# Substitutions in an antibody Fv directed against a YopX domain protein

The target was a YopX protein domain-containing protein from Eubacteriales Family XIII. Incertae Sedis.

Target sequence, possibly a single domain (residues cited without a prefix): MAIKKISLKIKKHEEPDAIVGAWLTQKDLKEIEASVGEFIYASIGWSGSKSCRAKILGILPESEAGTVGLTEDRIYEGNFKEGETCRVWKHTIWF

Starting Fv (heavy chain H: and light chain L:, each numbered sequentially): VH: EVQLQQSGAELVRAGSSVKMSCKASGYSFTFFYMNWVKQRPGQGLEWIGYIDALDDKTKYNEKFKGKTTLTVDKSSSTAYMQLRSLTSEDSAVYFCARLDQENSLFYFDYWGQGTTLTVSS VL: DIQMTQTTSSLSASLGDRVTISCRASQDISNYLNWYQQKPDGTVKLLIYYASNLHSGVPSRFSGSGSGTDYSLTISNLEQEDIATYFCQQIQSSPATFGGGTKLEIK

Structure prediction before any mutation:
Amino acid sequence: MAIKKISLKIKKHEEPDAIVGAWLTQKDLKEIEASVGEFIYASIGWSGSKSCRAKILGILPESEAGTVGLTEDRIYEGNFKEGETCRVWKHTIWF
Amino acid sequence: EVQLQQSGAELVRAGSSVKMSCKASGYSFTFFYMNWVKQRPGQGLEWIGYIDALDDKTKYNEKFKGKTTLTVDKSSSTAYMQLRSLTSEDSAVYFCARLDQENSLFYFDYWGQGTTLTVSS
Amino acid sequence: DIQMTQTTSSLSASLGDRVTISCRASQDISNYLNWYQQKPDGTVKLLIYYASNLHSGVPSRFSGSGSGTDYSLTISNLEQEDIATYFCQQIQSSPATFGGGTKLEIK
């Protein structure tokens, strides 16, 4: 089964005490077949130098379609800038 | 450029423990799993297990449970493997290898240079 | 555990030859089969993943094929730098397991 990936614009999401967090619209979650409580990958390029994993902590309003909210620690770890477009897909546990 | 640099060769006595390292650079360390592989002459390659660099979760080949402990230090982007209760059967070259799973296809895309372990009686 | 068998442990060939290295799994692994090259100095590199996908930077003279339980690595137009030992690996189920390796030498 092919993994579904989508392109989303990175937005810093501020949530008190949240870390390792991601927020997506319900539509985008459905597209990548993921749910709140699961992890996603976010990546730009092919070497892993601009990439992170984050836990889906909540749902964005549909007015935010086409974006992924990330906590600041994820933007830093991924070497991202707000406004960049990344590929996003569901994390699958190996074994 | 992605690089995995392993610690140097070890000569240790049977019954002791050893801890070897694998320092990663050129990529987001917590994005990937780190695997460890054993190679003995004439025995080929054996998968030991992995550690998820994000949350420290591990999975071991049952053959190596109790023998092996995998850890990471995120601040230094370094993975460690400890082997306990060493015997001559543990003499081997040990590799770290990065698991790439972007498409859920799972493969070891970059390997360290290997650490040679010699266990003396 | 899924056993991976490389029946040929050593293979001699001439420069420019086409060689095929076989790998058999003890059960269907649904193309979750990777190929690795280990040079004489011990360095290991990924060649092929998911039975037939060429990893970035690997020369196009390498190709992979097969399905089910039977898989092959083919090297066309053999070059001196292809002297190495080649390992298959199944990654479908835990534990991941490797074939015993096929050592390729130039005669």

All structures and effects on binding described here were computed, and none was measured.

## Mutant 1

When H:Tyr50Leu + H:Asp52Tyr + L:Ile91Tyr was introduced, the predicted complex was far weaker. No reliable pose emerged. In the parent sequence, H:Tyr50 lay against Trp94 and hydrogen-bonded to its backbone, H:Asp52 formed a salt bridge with Arg53, and L:Ile91 touched Trp94 and Phe95. Losing a hydroxyl and a charge while crowding two aromatic rings could each have contributed.

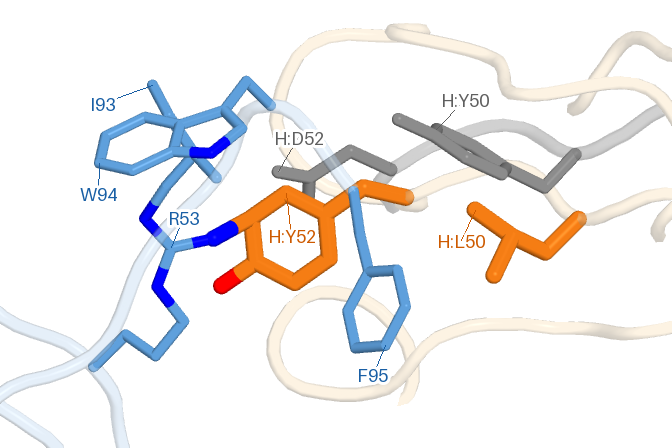
H:Tyr50Leu + H:Asp52Tyr near Arg53, Trp94 and Phe95, with old side chains in gray, new ones in orange and target residues in blue. Dashes in these pictures mark polar contacts in a single prediction; some don't hold up in repeat predictions, and the text doesn't count them.

## Mutant 2

The H:Phe31Leu + H:Glu102Asp + H:Ser104Ala mutant, modelled with the target, seemed a much weaker binder. It could not be placed with confidence. H:Phe31, in CDR-H1, had rested on the strand residues Tyr41, Ser51, Cys52, Arg53 and Trp89, a surface that leucine might cover poorly. The shorter aspartate might not reach both Lys5 and Arg87 as H:Glu102 had, and alanine could not reproduce the hydrogen bond from H:Ser104 to Thr92.

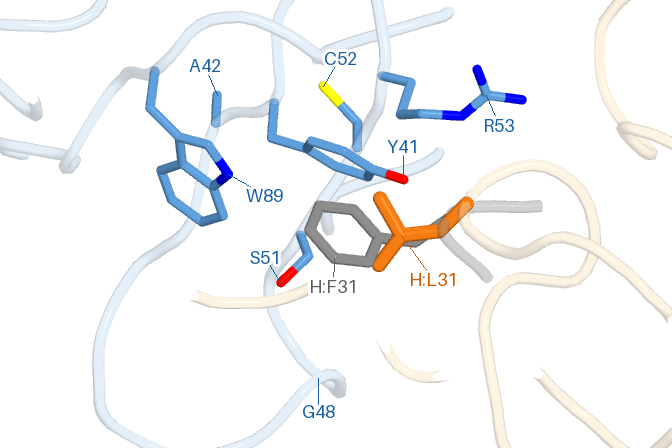
H:Phe31Leu with Tyr41, Ser51, Cys52, Arg53 and Trp89.

## Mutant 3

According to the model, H:Ser104Leu + H:Phe106Tyr probably raised affinity. In CDR-H3, H:Leu104 kept the contact with Ile3 and replaced serine's hydrogen bond to Thr92 with packing, while H:Tyr106 stayed against Trp94. H:Phe31 gained contact with Ser43 and H:Tyr33 with Trp94, although H:Ser28 lost two hydrogen bonds to target backbone. Leucine plausibly suited the nonpolar surfaces of Ile3 and Thr92, but its effect was not isolated. This mutant became the parent sequence.

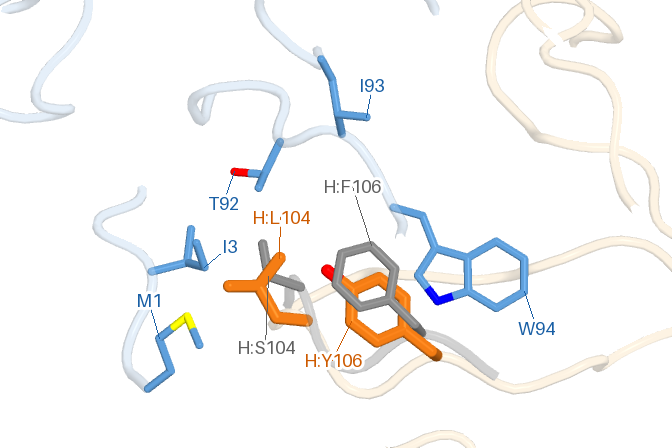
H:Ser104Leu + H:Phe106Tyr beside Ile3, Thr92 and Trp94.

## Mutant 4

When H:Tyr27Asn + H:Phe32Arg + H:Asp52Val was modelled, the complex was severely destabilized. Its geometry was left uncertain. H:Tyr27 and H:Phe32 had both lain against Gly48, where the absence of a side chain lets rings approach the backbone. Both rings were removed, along with the charge that paired with Arg53.

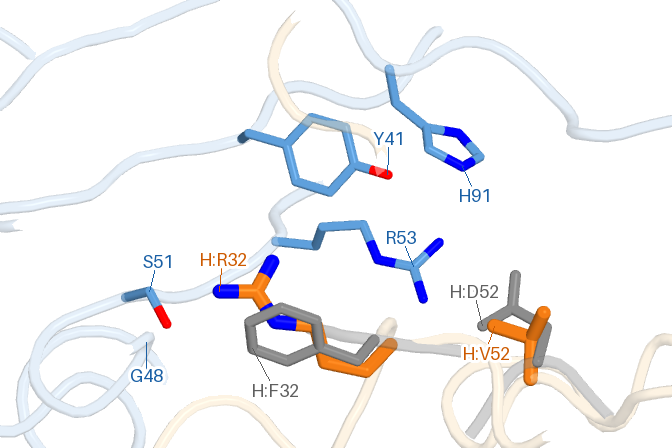
H:Phe32Arg + H:Asp52Val overlaid on the parent pose, near Gly48 and Arg53.

## Mutant 5

With H:Ser28Tyr + H:Phe31Met, the target was expected to be held far more weakly. No dependable pose was found. H:Ser28 had hydrogen-bonded to the backbones of Gly48 and Ser51, a close approach that probably left little room for tyrosine. Flexible methionine may also have been a poor replacement for the flat ring of H:Phe31.

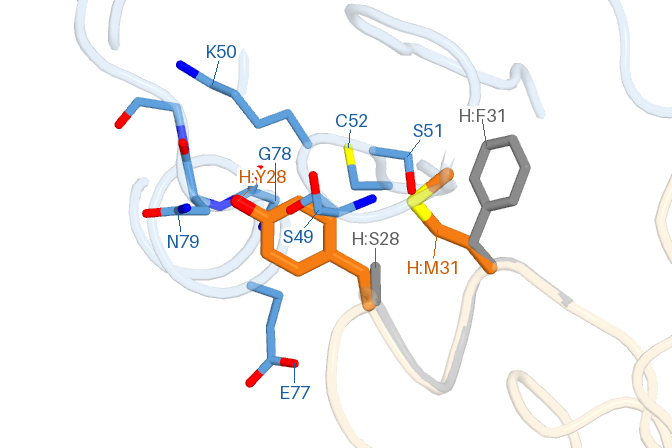
H:Ser28Tyr + H:Phe31Met overlaid on the parent pose, near Ser51, Cys52 and Glu77.

## Mutant 6

H:Ser28Leu + H:Leu54Met + H:Asn103Ile was predicted to leave the Fv much less able to bind. The model settled on no clear arrangement. The H:Ser28 hydroxyl again gave way to a bulkier group, and isoleucine could not maintain the hydrogen bond from H:Asn103 to Lys5. The change at H:Leu54, which had touched Phe39 and Arg53, was chemically milder, though its share was unknown.

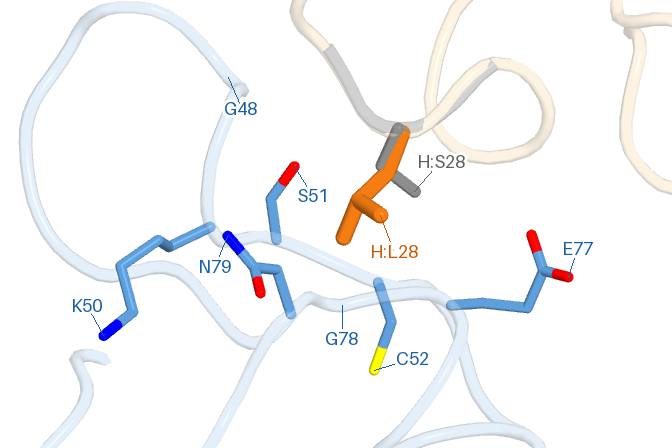
H:Ser28Leu overlaid on the parent pose, near Gly48, Ser51 and Glu77.

## Mutant 7

Introducing H:Tyr50Ser + H:Leu54Asp gave a far weaker predicted complex. No trustworthy pose resulted. Serine retained a hydroxyl but lacked the reach and ring with which H:Tyr50 had engaged Trp94. Aspartate might have complemented Arg53, but it removed the hydrophobic surface that H:Leu54 had offered Phe39. Either CDR-H2 substitution could have been responsible.

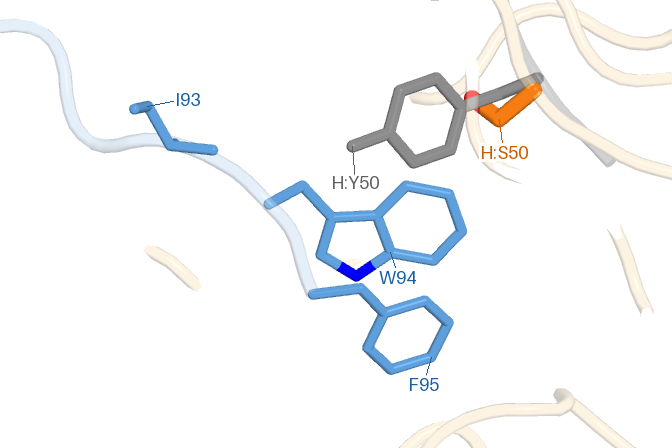
H:Tyr50Ser overlaid on the parent pose, beside Ile93, Trp94 and Phe95.

## Mutant 8

The H:Phe31Leu + H:Lys57Ile mutant appeared in the model to be a much poorer binder. Its placement was again unreliable. H:Lys57 had only grazed Ile93, whereas H:Phe31 had covered the patch between Tyr41 and Trp89. Together with mutants 2 and 5, this pointed to loss of the ring as the likelier cause.

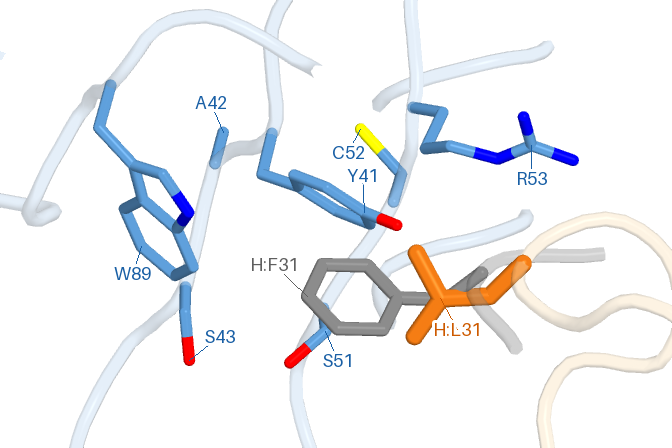
H:Phe31Leu among Tyr41, Ser43, Ser51, Cys52 and Trp89.

## Mutant 9

By the model's estimate, H:Asn103Asp + L:Ile91Val probably increased affinity. Aspartate turned the hydrogen bond to Lys5 into a salt bridge with almost no change in shape, adding a second acid next to H:Glu102. In CDR-L3, the smaller L:Val91 remained against Trp94, which L:Ala96 now also reached. Charge complementarity was a plausible explanation, although closer packing may have helped. Both substitutions were carried forward.

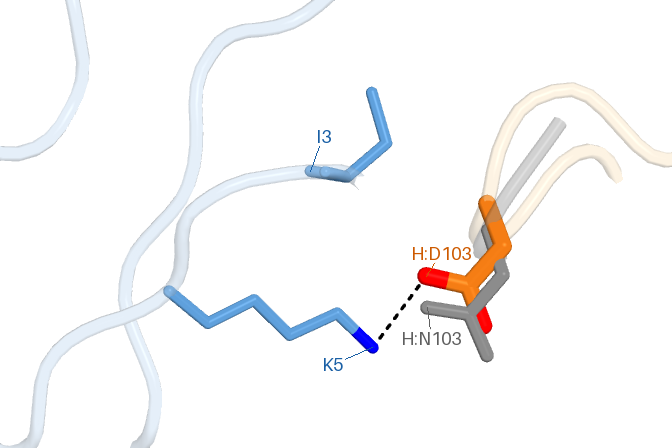
H:Asn103Asp with Ile3 and Lys5.

## Mutant 10

Modelling H:Gly26Gln + H:Asp56Gly + L:Gln92Lys gave a more stable complex. The contacts did not explain this. Before and after substitution, H:26 only brushed Ser49, L:92 only brushed Phe95, and H:56 had no persistent partner. Packing was even lost between H:Tyr33 and Trp94 and between H:Gln101 and Tyr41. The mutant became the new parent sequence.

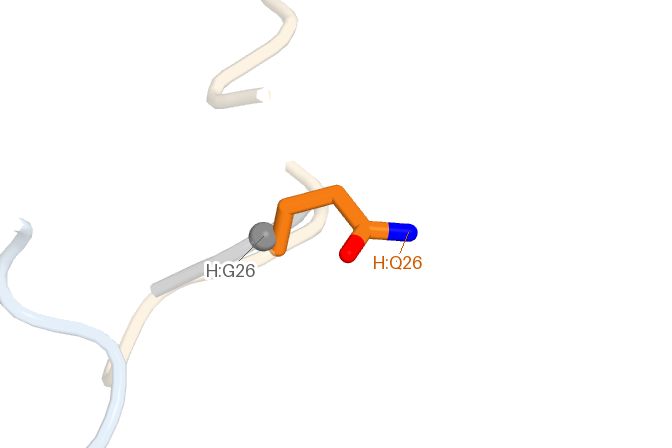
H:Gly26Gln, with no target residue near enough to be drawn.

## Mutant 11

Were H:Phe32Leu + H:Arg98Ile adopted, the predicted hold on the target would be far weaker. H:Leu32 left Gly48 and merely skimmed Arg53, while H:Ile98 made no lasting contact in place of arginine's hydrogen bond to the Ser47 backbone. H:Thr30 gained packing against Glu77, but H:Phe31 lost Ser43 and Trp89, and H:Gln101 lost its bond to the Thr92 backbone. Releasing the Ser47–Gly48 loop apparently loosened neighbouring contacts too.

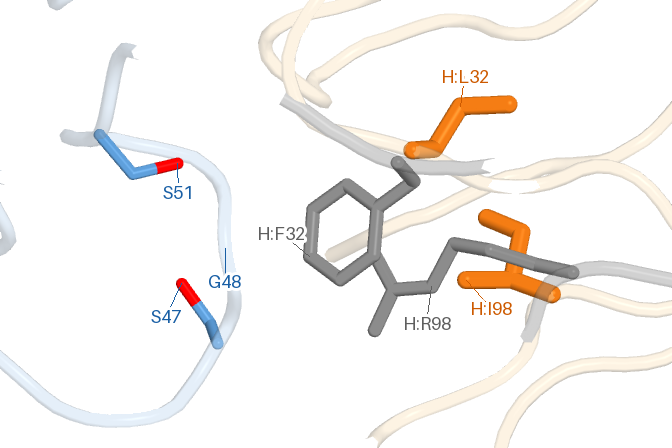
H:Phe32Leu + H:Arg98Ile near Ser47, Gly48 and Ser51.

## Mutant 12

H:Asp52Leu + H:Lys57His + L:Lys92Thr was expected to leave the Fv far less capable of binding. No convincing pose was obtained. H:Lys57 and L:Lys92 had made little or no contact, so the likeliest cause was removal of the salt bridge from H:Asp52 to Arg53, a loss shared with mutants 1 and 4.

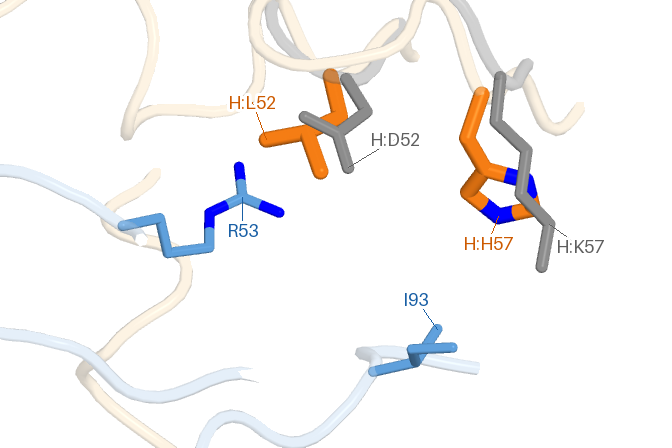
H:Asp52Leu + H:Lys57His overlaid on the parent pose, near Arg53 and Ile93.

## Mutant 13

When H:Phe31Asn + H:Gln101Trp + L:Ser94Ile was introduced, the computed complex was much weaker. Its structure was ill defined. Small, polar asparagine was unlikely to replace the packing of H:Phe31. Tryptophan probably could not reproduce the hydrogen bonds from H:Gln101 to Tyr41 and the Thr92 backbone, and isoleucine added bulk where L:Ser94 had met Phe95.

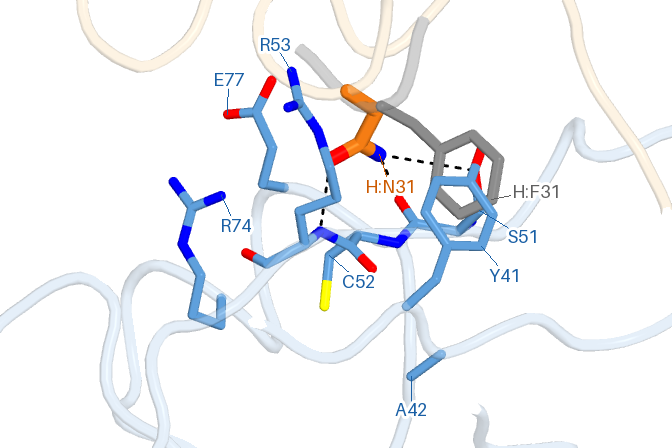
H:Phe31Asn with Tyr41, Ser51, Cys52 and Arg53.

## Mutant 14

In the modelled complex, the H:Phe29Trp + H:Tyr106Thr + L:Lys92Asn mutant seemed a far weaker binder. Its orientation was uncertain. Threonine removed the ring at H:106, where both phenylalanine and tyrosine had packed against Trp94. H:Phe29 and L:Lys92 had scarcely reached Glu77 and Phe95, respectively, although the larger tryptophan could have distorted CDR-H1 from within.

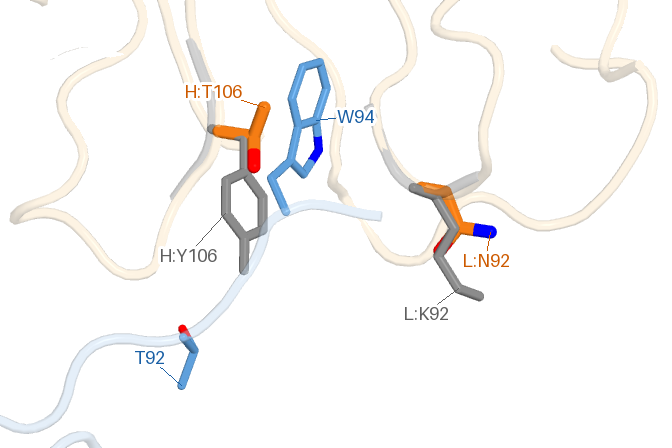
H:Tyr106Thr + L:Lys92Asn overlaid on the parent pose, near Thr92 and Trp94.

## Mutant 15

The model indicated that H:Ser28Thr + H:Leu99Tyr probably lowered affinity. H:Thr28 preserved serine's hydrogen bonds to the backbones of Gly48, Ser51 and Glu77 and added contacts with the latter two. H:Tyr99, however, hardly met Trp94, against which leucine had packed. H:Tyr50 and H:Phe108 also lost their packing on Trp94, and H:Trp47 lost Phe95. New contacts, including those of H:Lys59 and H:Tyr106 with Phe95, did not compensate, suggesting that the larger residue at H:99 had disrupted the pocket around Trp94.

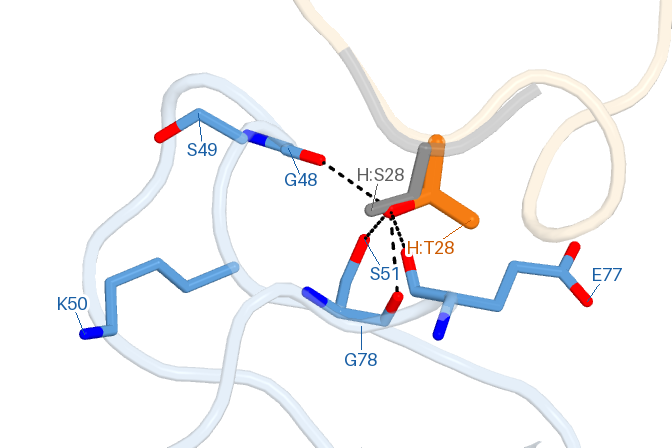
H:Ser28Thr with Gly48, Ser51 and Glu77.

## Mutant 16

When H:Ala53Pro + H:Tyr107Lys + L:His55Tyr was modelled, the complex was stabilized. None of these positions held a steady target contact before or after, so the effect was presumably indirect, perhaps through proline stiffening CDR-H2. H:Ser28 exchanged two bonds to target backbone for one to the Glu77 side chain, and H:Thr30 engaged Glu77 more closely, while H:Leu104 lost Thr92. All three substitutions entered the parent sequence.

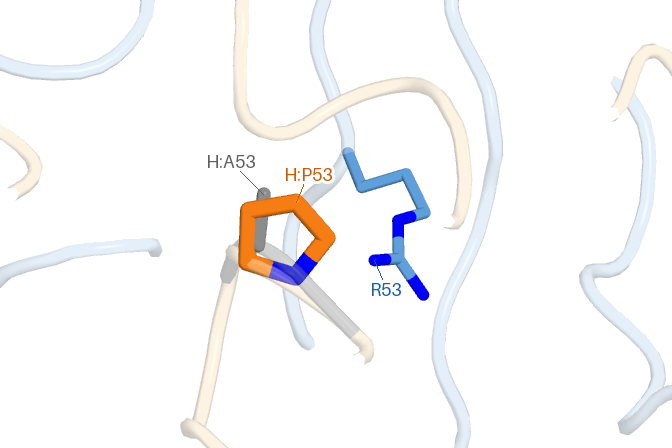
H:Ala53Pro near the target's Arg53.

## Mutant 17

With H:Tyr27Arg + H:Phe29Pro + L:Ser94Asn in place, the target was predicted to be held much more weakly. H:Arg27 left Gly48 to pack against Tyr76 and Glu77 and hydrogen-bond to their backbones. H:Pro29 remained marginal to Glu77, L:Asn94 kept Phe95, and the L:Val91 backbone gained a bond to Trp94. However, H:Ser28 lost its main-chain pairing with Gly48, and H:Phe31 lost Ser43 and Cys52. CDR-H1 had seemingly shifted, through loss of the tyrosine ring, the constraint of proline, or both.

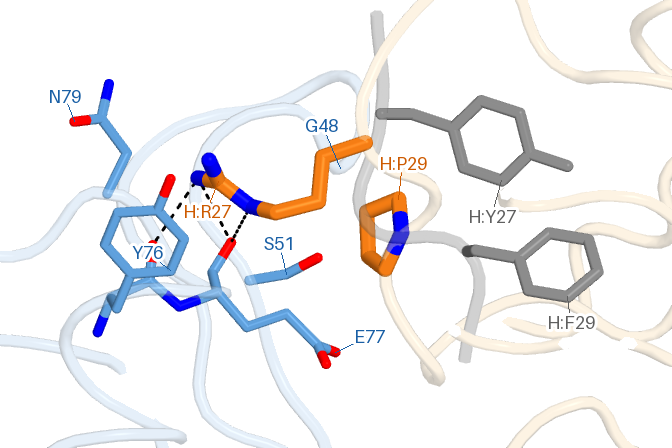
H:Tyr27Arg + H:Phe29Pro near Gly48, Tyr76 and Glu77, with the parent Fv overlaid on the new pose.

## The resulting design and the target's preferences

The best design was mutant 16, which combined its own substitutions with those of mutants 3, 9 and 10. It had a confidently modelled interface and was predicted to bind far better than the starting Fv.

Final Fv: VH: EVQLQQSGAELVRAGSSVKMSCKASQYSFTFFYMNWVKQRPGQGLEWIGYIDPLDGKTKYNEKFKGKTTLTVDKSSSTAYMQLRSLTSEDSAVYFCARLDQEDLLYKFDYWGQGTTLTVSS VL: DIQMTQTTSSLSASLGDRVTISCRASQDISNYLNWYQQKPDGTVKLLIYYASNLYSGVPSRFSGSGSGTDYSLTISNLEQEDIATYFCQQVKSSPATFGGGTKLEIK

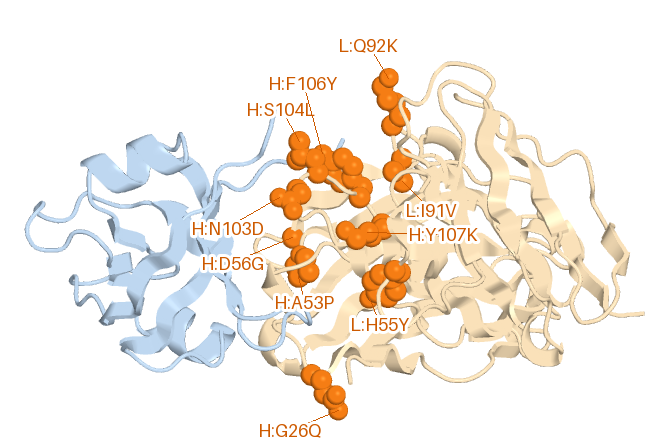
The final complex, with the target in pale blue, the Fv in pale orange and side chains that differ from the start as orange spheres.

Because substitutions were always combined, preferences at single positions remained inferences. The predictions favored phenylalanine at H:31 on the Tyr41–Trp89 patch, with aspartate at H:52 and leucine at H:54 beside Arg53. At the Ser47–Gly48 loop, they favored rings at H:27 and H:32, a small hydroxyl residue at H:28 and arginine at H:98. Trp94 and Phe95 were best enclosed by aromatic H:Trp47, H:Tyr50, H:Tyr106 and H:Phe108 together with compact H:Leu99, L:Val91 and L:Ala96. In CDR-H3, the preferred arrangement placed H:Gln101 by Tyr41, acids at H:102 and H:103 toward the basic patch of Lys5 and Arg87, and leucine at H:104 against Ile3.

The predictions disfavored stripping rings from these contacts, neutralizing H:Asp52, and adding bulk at H:28 or H:99. Gains came with changes that preserved this core, either refining its edges or lying outside direct contact.